# Reshaping an antibody against a DsrE/DsrF-like protein

A lone histidine sits on a strand of this DsrE/DsrF-like family protein from the Terrabacteria group, at a site that also spans helices and loops. The binder is an antibody Fv. All structures and outcomes here are predicted, not measured.

Target: MAKIAFWITAGPDQPLKALSGLRLAQRLRTTRDQKDVQVYLFGPGVGLTTDSNPQIQEVLKDLREAAVPVHACPANVKQLGLDEAAVLATGVALRPAGEVLLELVDQGYQVVGV

Starting design: VH: QVQLQESGPGLVKPSETLSLTCTVSGGSISNLAYAWGWIRQPPGKGLEWIGSIFPKGFAFYNPSLKSRVTISVDTSKNQFSLKMNSMTAADTAVYYCARLDYAKVDEEEGTVVWYFAYWGQGTLVTVSS VL: QSALTQPPSVSGAPGQRVAISCTGSSADFGASNYIHWYQQLPRTAPKLLIYGNSKRASGVPDRFSGSQSGTSASLVITGLQPEDEADYFCQSWNQNNHATVFGTGTKVTVL

In silico complex, binder last:
């Protein structure tokens, strides 16, 4: 069983890059039966949470239904000028990047940057 | 002041489906700051979380109940609902709806937690033949 | 999924200190988990008391305090008063998947 965390920095301005990473995370969980898959949205990637692109919203929904944790950086919510309530309404957890990265390393995750 | 009121049948036969509705007043179910949950309490026993739903329609469920539970939102009626299939005597309980609020536990780092801030009065559902 | 373990009851005289333990598995008390506490007065719905391990909800007196260490959490009531007679429930909340587990509940009796 692999432990893989997807560190997503691609934002709504790079939709194919973001979708490719997110869909891979979802398929590892659902098609390749990897139980330890997580997604962390960082930098521009935090903007994916509230973006109107229906393909982005669909893959985020599919990740939730597959029980893949999706977290986002609260500092970047502020830096991007996003409405915090709107971000939280998508069901993502707001967790500091330093805390999450150290937790992933301590738990033996391989961190994949997208 | 937000108020929540459960409504639905008080008696359900074994194997049937329970449908409960929570009517929200004094606030909007569409408010993005809140989520909505169902919790139950068998008579004289502890609390069991059933599930929670966020404004954009996705839900999280207790793994032990997930296969037979659906939570949904009706924004036009300012309501959210619980549907639970295949009821048994073990499902006899007081059912509560609740609003979840969030708070920061660390203002500098921005970590957020969710908790059940406001609860309905509860409605007793008995499963009996 | 198992409930968190709490003593069935504790008691104290007015003015005394009581403590309620809440224990569970490492999964219920991991780094991504936070403990909340609720008070349930007789024949009423629960009310939030403590969130995020140790923060008091609005309007909760400072004689209520919460703490967490290892696979255990504790609610302490100092200066026990007659209106504190209630059932108390801990809750573990997981920030990764929003999973929620309640404790078995503790009845506090004021003598």
């Amino acid at each position: 069983m692999a432990k893989i965390a997807f560190w997503i920095t691609a934002g709504p301005d790079q939709p194919l890059k973001a979708l490719s990473g997110l869909r891979l995370a979802q398929r590892l969980r659902t098609t390749r039966d990897q139980k330890d898959v997580q997604v962390y949205l960082f930098g521009p990637g935090v903007g994916l949470t509230t973006d109107s692109n229906p393909q982005i919203q669909e893959v985020l929904k599919d990740l939730r239904e597959a029980a893949v944790p999706v977290h986002a950086c609260p500092a970047n919510v502020k830096q991007l000028g996003l409405d915090e309530a709107a971000v939280l309404a998508t069901g993502v957890a707001l967790r500091p990047a330093g805390e999450v990265l150290l937790e992933l390393v301590d738990q033996g995750y391989q961190v994949v940057g997208v | 002041q937000v108020q929540l009121q459960e409504s639905g049948p008080g008696l359900v036969k074994p194997s049937e489906t329970l449908s409960l509705t929570c009517t929200v007043s004094g606030g909007s179910i569409s408010n993005l700051a809140y989520a909505w949950g169902w919790i139950r309490q068998p008579p004289g026993k502890g609390l069991e979380w059933i599930g929670s739903i966020f404004p954009k329609g996705f839900a999280f469920y207790n793994p032990s109940l997930k296969s037979r539970v659906t939570i949904s939102v009706d924004t036009s009626k300012n309501q959210f609902s619980l549907k639970m299939n295949s009821m048994t005597a073990a499902d006899t309980a007081v059912y509560y709806c609740a609003r979840l609020d969030y708070a920061k536990v660390d203002e500098e780092e921005g970590t957020v937690v969710w908790y059940f801030a406001y609860w309905g009065q509860g409605t007793l559902v008995t499963v009996s033949s | 999924q198992s409930a968190l373990t709490q003593p069935p009851s504790v008691s104290g005289a007015p003015g005394q200190r009581v403590a309620i333990s809440c224990t569970g598995s490492s999964a219920d008390f991991g780094a991504s988990n936070y403990i909340h506490w609720y008070q349930q007065l007789p024949r009423t719905a629960p009310k939030l008391l403590i969130y995020g391990n140790s923060k008091r909800a609005s309007g909760v007196p400072d004689r209520f305090s919460g703490s967490q260490s290892g696979t255990s959490a504790s609610l302490v009531i100092t200066g026990l008063q007659p209106e504190d007679e209630a059932d108390y429930f801990c809750q573990s909340w997981n920030q990764n998947n929003h999973a929620t587990v309640f404790g078995t509940g503790t009845k506090v009796t004021v003598l």

Numbering is sequential along each chain, not a standard antibody scheme. Binder residues are marked VH or VL, and unmarked residues belong to the target.

## Mutant 1

Problem: What does Y to W at position 34 of VL, in CDR-L1, do?

Solution: It ranks level with the starting design, which remains the running best. The tyrosine only grazes E99, and tryptophan finds no steady partner. VL Q95 also loses its hydrogen bond to R95, at no evident cost.

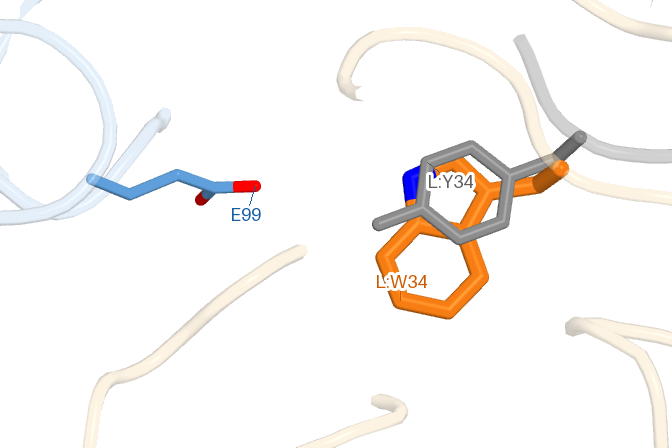
Y to W at VL position 34 near E99, with the old side chain gray, the new one orange and target residues blue. Dashes in these pictures mark polar contacts in a single prediction; only those that persist from model to model count as bonds in the text.

## Mutant 2

Problem: How does F to Q at position 58 of VH, in CDR-H2, fare?

Solution: The swap is predicted to be tolerated, but is not kept. Phenylalanine lies against R64 and T90, whereas glutamine leaves T90 and hydrogen-bonds to R64. VH K56 gains a backbone hydrogen bond with A89. Polar gains may offset the lost packing.

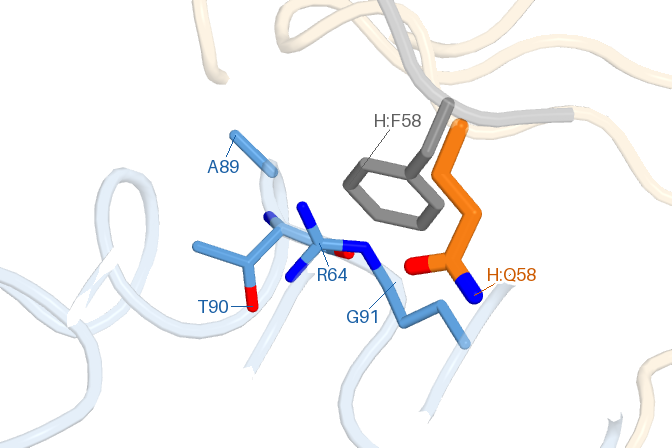
F to Q at VH position 58, with R64 and T90.

## Mutant 3

Problem: What follows from pairing F to D at position 60 (CDR-H2) with V to S at position 112 (CDR-H3), both in VH?

Solution: The mutant ranks far worse and is dropped. VH F60 skims G91 and VH V112 nestles against L88 and L94, but after the swaps the model cannot place the antibody reliably. Both replace a hydrophobic side chain with a polar one, and either could be responsible.

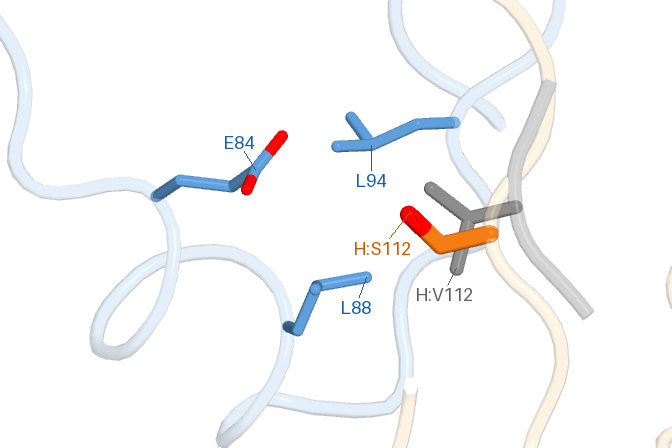
V to S at VH position 112, with L88 and L94.

## Mutant 4

Problem: What about L to Y at position 32 (CDR-H1) with F to I at position 54 (CDR-H2), both in VH?

Solution: The predicted effect is neutral, so the running best stands. Tyrosine covers A85, A86 and A89 as leucine does. Isoleucine only brushes A89 and G91, where phenylalanine rests firmly. Opposing effects could be cancelling.

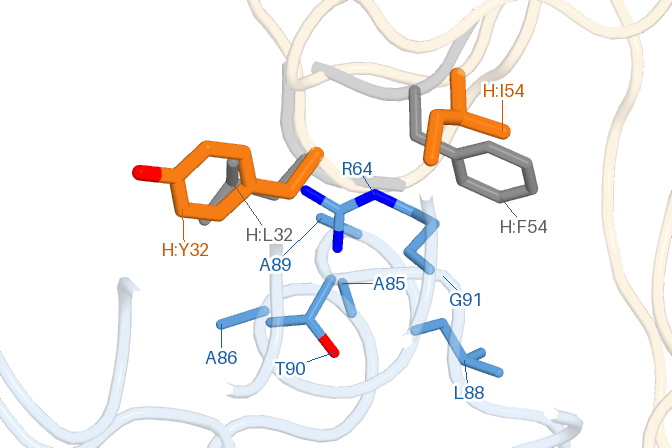
L to Y at VH position 32 and F to I at VH position 54, with A85, A86, A89 and G91.

## Mutant 5

Problem: How does the model judge H to F at position 98 of VL, in CDR-L3?

Solution: It is predicted to improve binding and becomes the running best. Histidine hardly reaches G91, while phenylalanine settles onto G91 and A93, whose minimal side chains probably leave room for a nonpolar group. VH V112 gains a backbone hydrogen bond with L94, though VL Q95 loses its bond to R95.

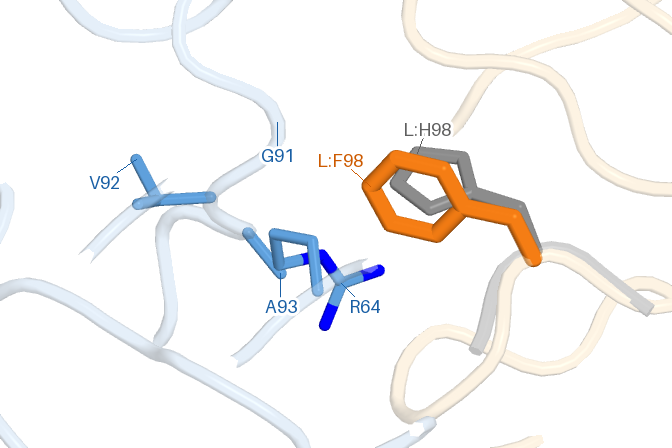
H to F at VL position 98, with G91 and A93.

## Mutant 6

Problem: What happens with K to G at position 104 of VH, in CDR-H3?

Solution: The predicted effect is negative, and lysine stays. Its salt bridge with E84 disappears, and glycine makes no lasting contact. The lost charge pair is the likely cause, though glycine may also loosen the loop.

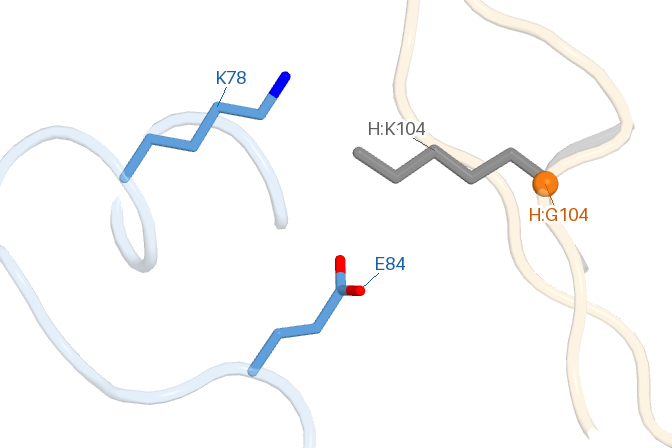
K to G at VH position 104, with K78 and E84.

## Mutant 7

Problem: How do L to P at position 32 of VH (CDR-H1) and A to D at position 31 of VL (CDR-L1) fare together?

Solution: This mutant is less likely to bind, by the model, and is set aside. Of leucine's partners A85, A86 and A89, proline retains only A85. Aspartate puts a negative charge beside E103, which alanine scarcely touches. Lost packing, repulsion or both may be at work.

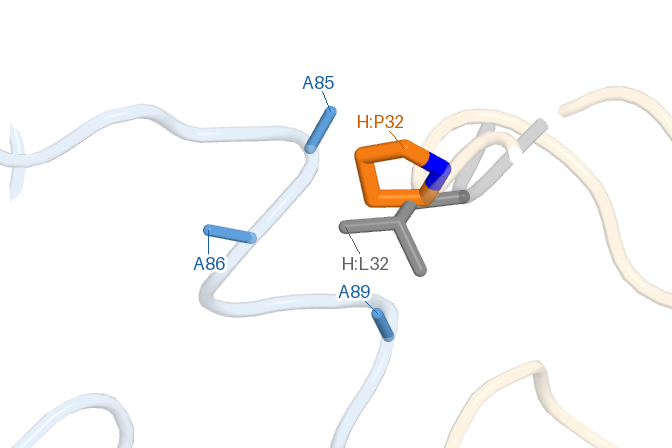
L to P at VH position 32, with A85, A86 and A89.

## Mutant 8

Problem: What comes of Q to I at position 95 and N to S at position 96, both in CDR-L3 of VL?

Solution: The pair ranks better and is carried forward. Isoleucine leans on R95, as glutamine does. Serine keeps asparagine's hydrogen bond to H71 but gives up the bond to R95 and the contact with P69, while VL F98 leaves A93. These contacts do not explain the gain, and neither swap can be credited alone.

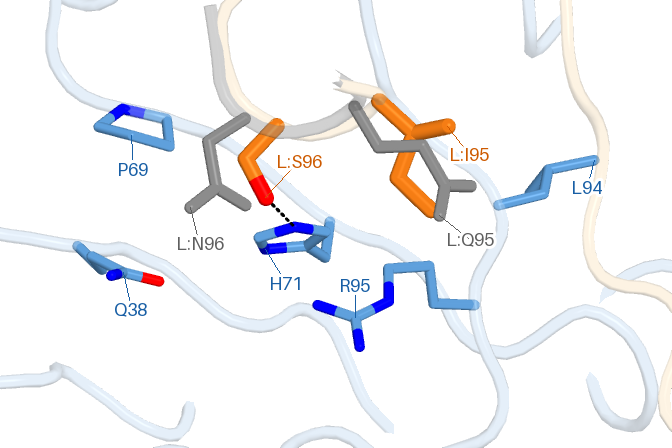
Q to I at VL position 95 and N to S at VL position 96, with P69, H71 and R95.

## Mutant 9

Problem: What is the effect of P to K at position 55 of VH, in CDR-H2?

Solution: The swap is predicted to be severely damaging and is discarded. Proline sits against A89, which lysine only grazes. The rigid ring probably both fits this small nonpolar spot and holds the loop in shape.

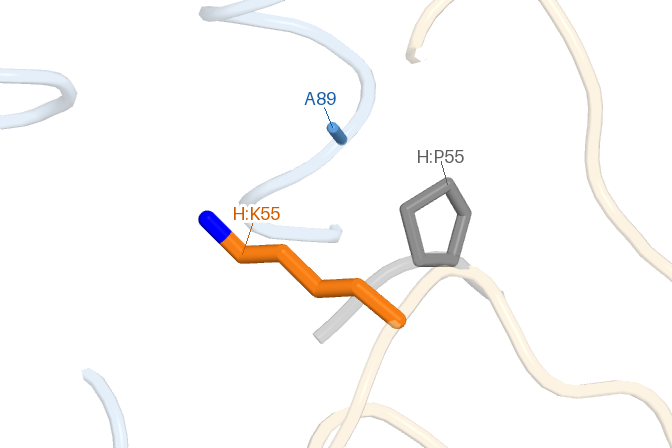
P to K at VH position 55, with A89.

## Mutant 10

Problem: Where does F to I at position 58 of VH, in CDR-H2, rank?

Solution: It ranks better and becomes the running best. Phenylalanine now touches K61, R64 and T90, and isoleucine keeps K61 and T90. Since glutamine only matches phenylalanine here, a compact nonpolar side chain may fit best, though the contacts show no gain.

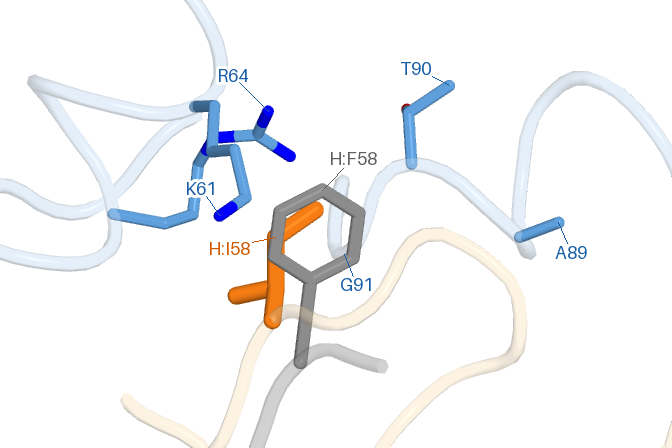
F to I at VH position 58, with K61, R64 and T90.

## Mutant 11

Problem: What does P to R at position 55 of VH, in CDR-H2, do?

Solution: It is predicted to impair binding, so proline remains. Like lysine, arginine all but loses A89, and a new hydrogen bond from VH Y102 to E84 does not compensate. Long, flexible, positive side chains seem ill suited here.

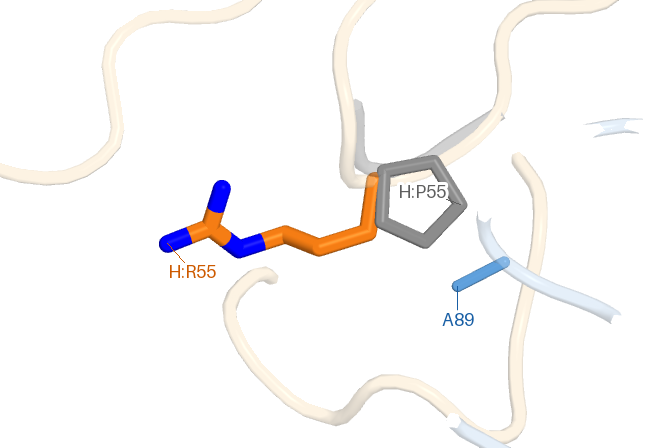
P to R at VH position 55, with A89.

## Mutant 12

Problem: How does E to L at position 109 of VH, in CDR-H3, compare?

Solution: The ranking barely moves, and glutamate stays. Both side chains rest on P96, and VH K56 picks up T90 in the mutant. The contact with P96 apparently needs no charge.

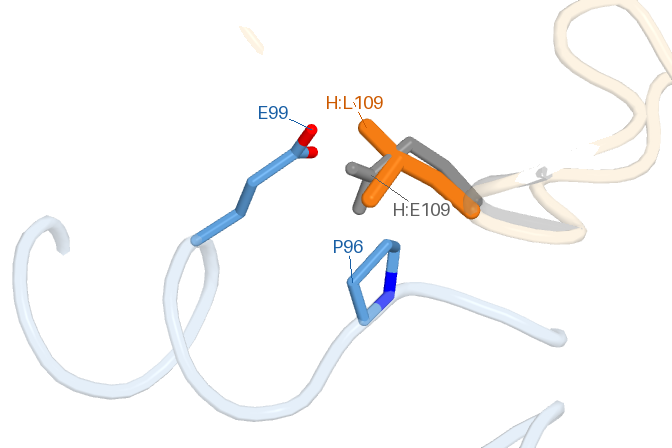
E to L at VH position 109, with P96 and E99.

## Mutant 13

Problem: What results from N to F at position 97 and F to I at position 98, both in CDR-L3 of VL?

Solution: The predicted effect is positive, and both swaps join the running best. Asparagine has no stable partner, whereas the new phenylalanine meets P69. Isoleucine holds G91 but not A93. Contacts also form between VH K56 and T90, VH F60 and G91, and VH Y102 and A85. Broader packing may explain the gain, which belongs to the pair.

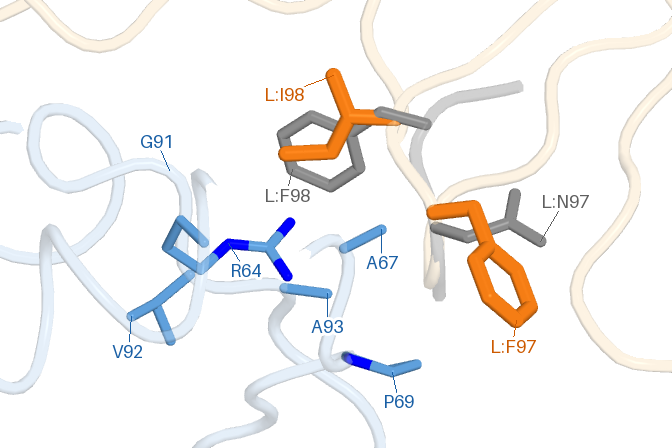
N to F at VL position 97 and F to I at VL position 98, with P69, G91 and A93.

## Mutant 14

Problem: What is predicted for S to R at position 32 of VL, in CDR-L1?

Solution: It ranks worse and is not adopted. Serine lies against R95; arginine forms a salt bridge with E103 but brings its positive charge close to R95. VL S96 loses a hydrogen bond to R95, and VH K56 and VH Y102 slip off T90 and A85, respectively. Repulsion and bulk plausibly outweigh the bridge.

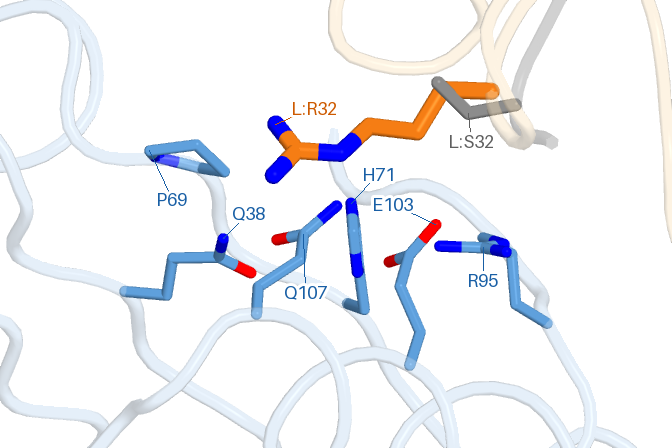
S to R at VL position 32, with R95 and E103.

## Mutant 15

Problem: How about Y to G at position 102 of VH, in CDR-H3?

Solution: The mutant is far less likely to bind, by the model, so tyrosine stays. Its ring covers A85 and L88, and glycine makes no steady contact. Uncovering this hydrophobic patch probably accounts for much of the loss.

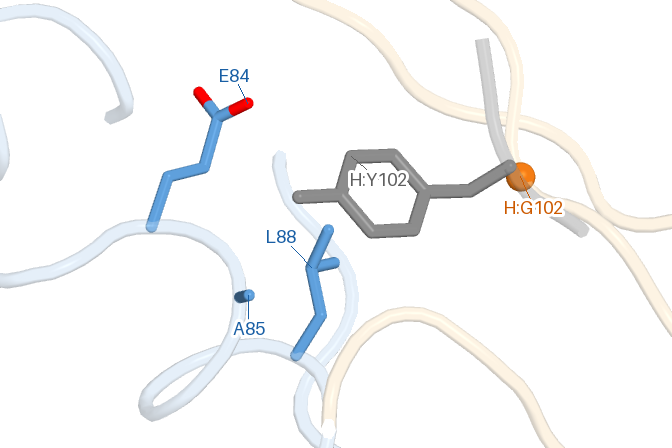
Y to G at VH position 102, with A85 and L88.

## Mutant 16

Problem: What does S to A at position 32 of VL, in CDR-L1, change?

Solution: It is predicted to be tolerated, leaving the running best unchanged. Serine rests on R95, while alanine only skims R95 and E103. Given the arginine result, staying small and uncharged seems to matter more than the hydroxyl.

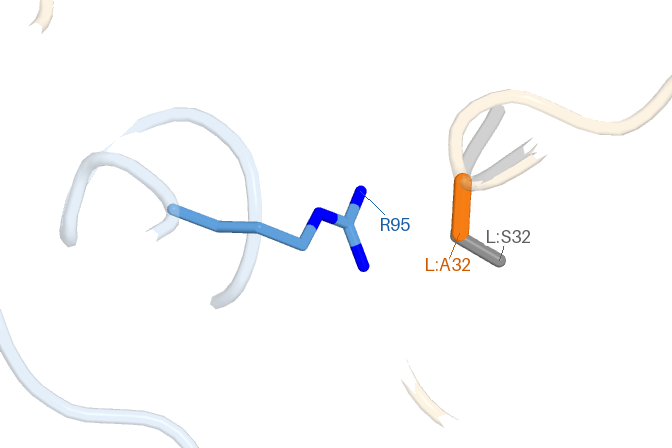
S to A at VL position 32, with R95.

## The overall best

Mutant 13 ranks far better than the start and has a confidently predicted interface. It carries VH I58 and VL I95, S96, F97 and I98.

Final design: VH: QVQLQESGPGLVKPSETLSLTCTVSGGSISNLAYAWGWIRQPPGKGLEWIGSIFPKGIAFYNPSLKSRVTISVDTSKNQFSLKMNSMTAADTAVYYCARLDYAKVDEEEGTVVWYFAYWGQGTLVTVSS VL: QSALTQPPSVSGAPGQRVAISCTGSSADFGASNYIHWYQQLPRTAPKLLIYGNSKRASGVPDRFSGSQSGTSASLVITGLQPEDEADYFCQSWNISFIATVFGTGTKVTVL

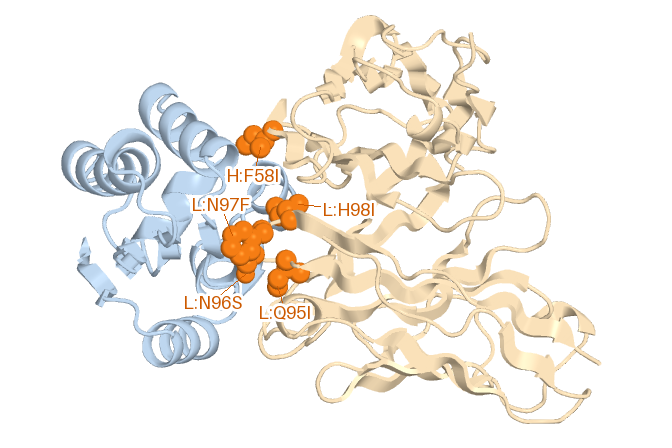
The final complex, with the target pale blue, the binder pale orange and side chains that differ from the start as orange spheres.

## What does this target want?

The predictions favor hydrophobic cover from A85 to A89, provided by VH Y102 and VH P55 alongside VH L32, F54, V112 and W114. They also favor VH K104 opposite E84 and a compact nonpolar VH I58 near T90.

In CDR-L3, the favored combination sets nonpolar VL I95, F97 and I98 against R95, P69 and G91, respectively, with the small, polar VL S96 hydrogen-bonding to H71 and R95. VL position 32 does best small and uncharged.

The model disfavors glycine at VH 102 or 104, lysine or arginine at VH 55, and arginine at VL 32. It also penalizes polar swaps at VH 60 and 112, and VH P32 with VL D31, though each is tested only as a pair.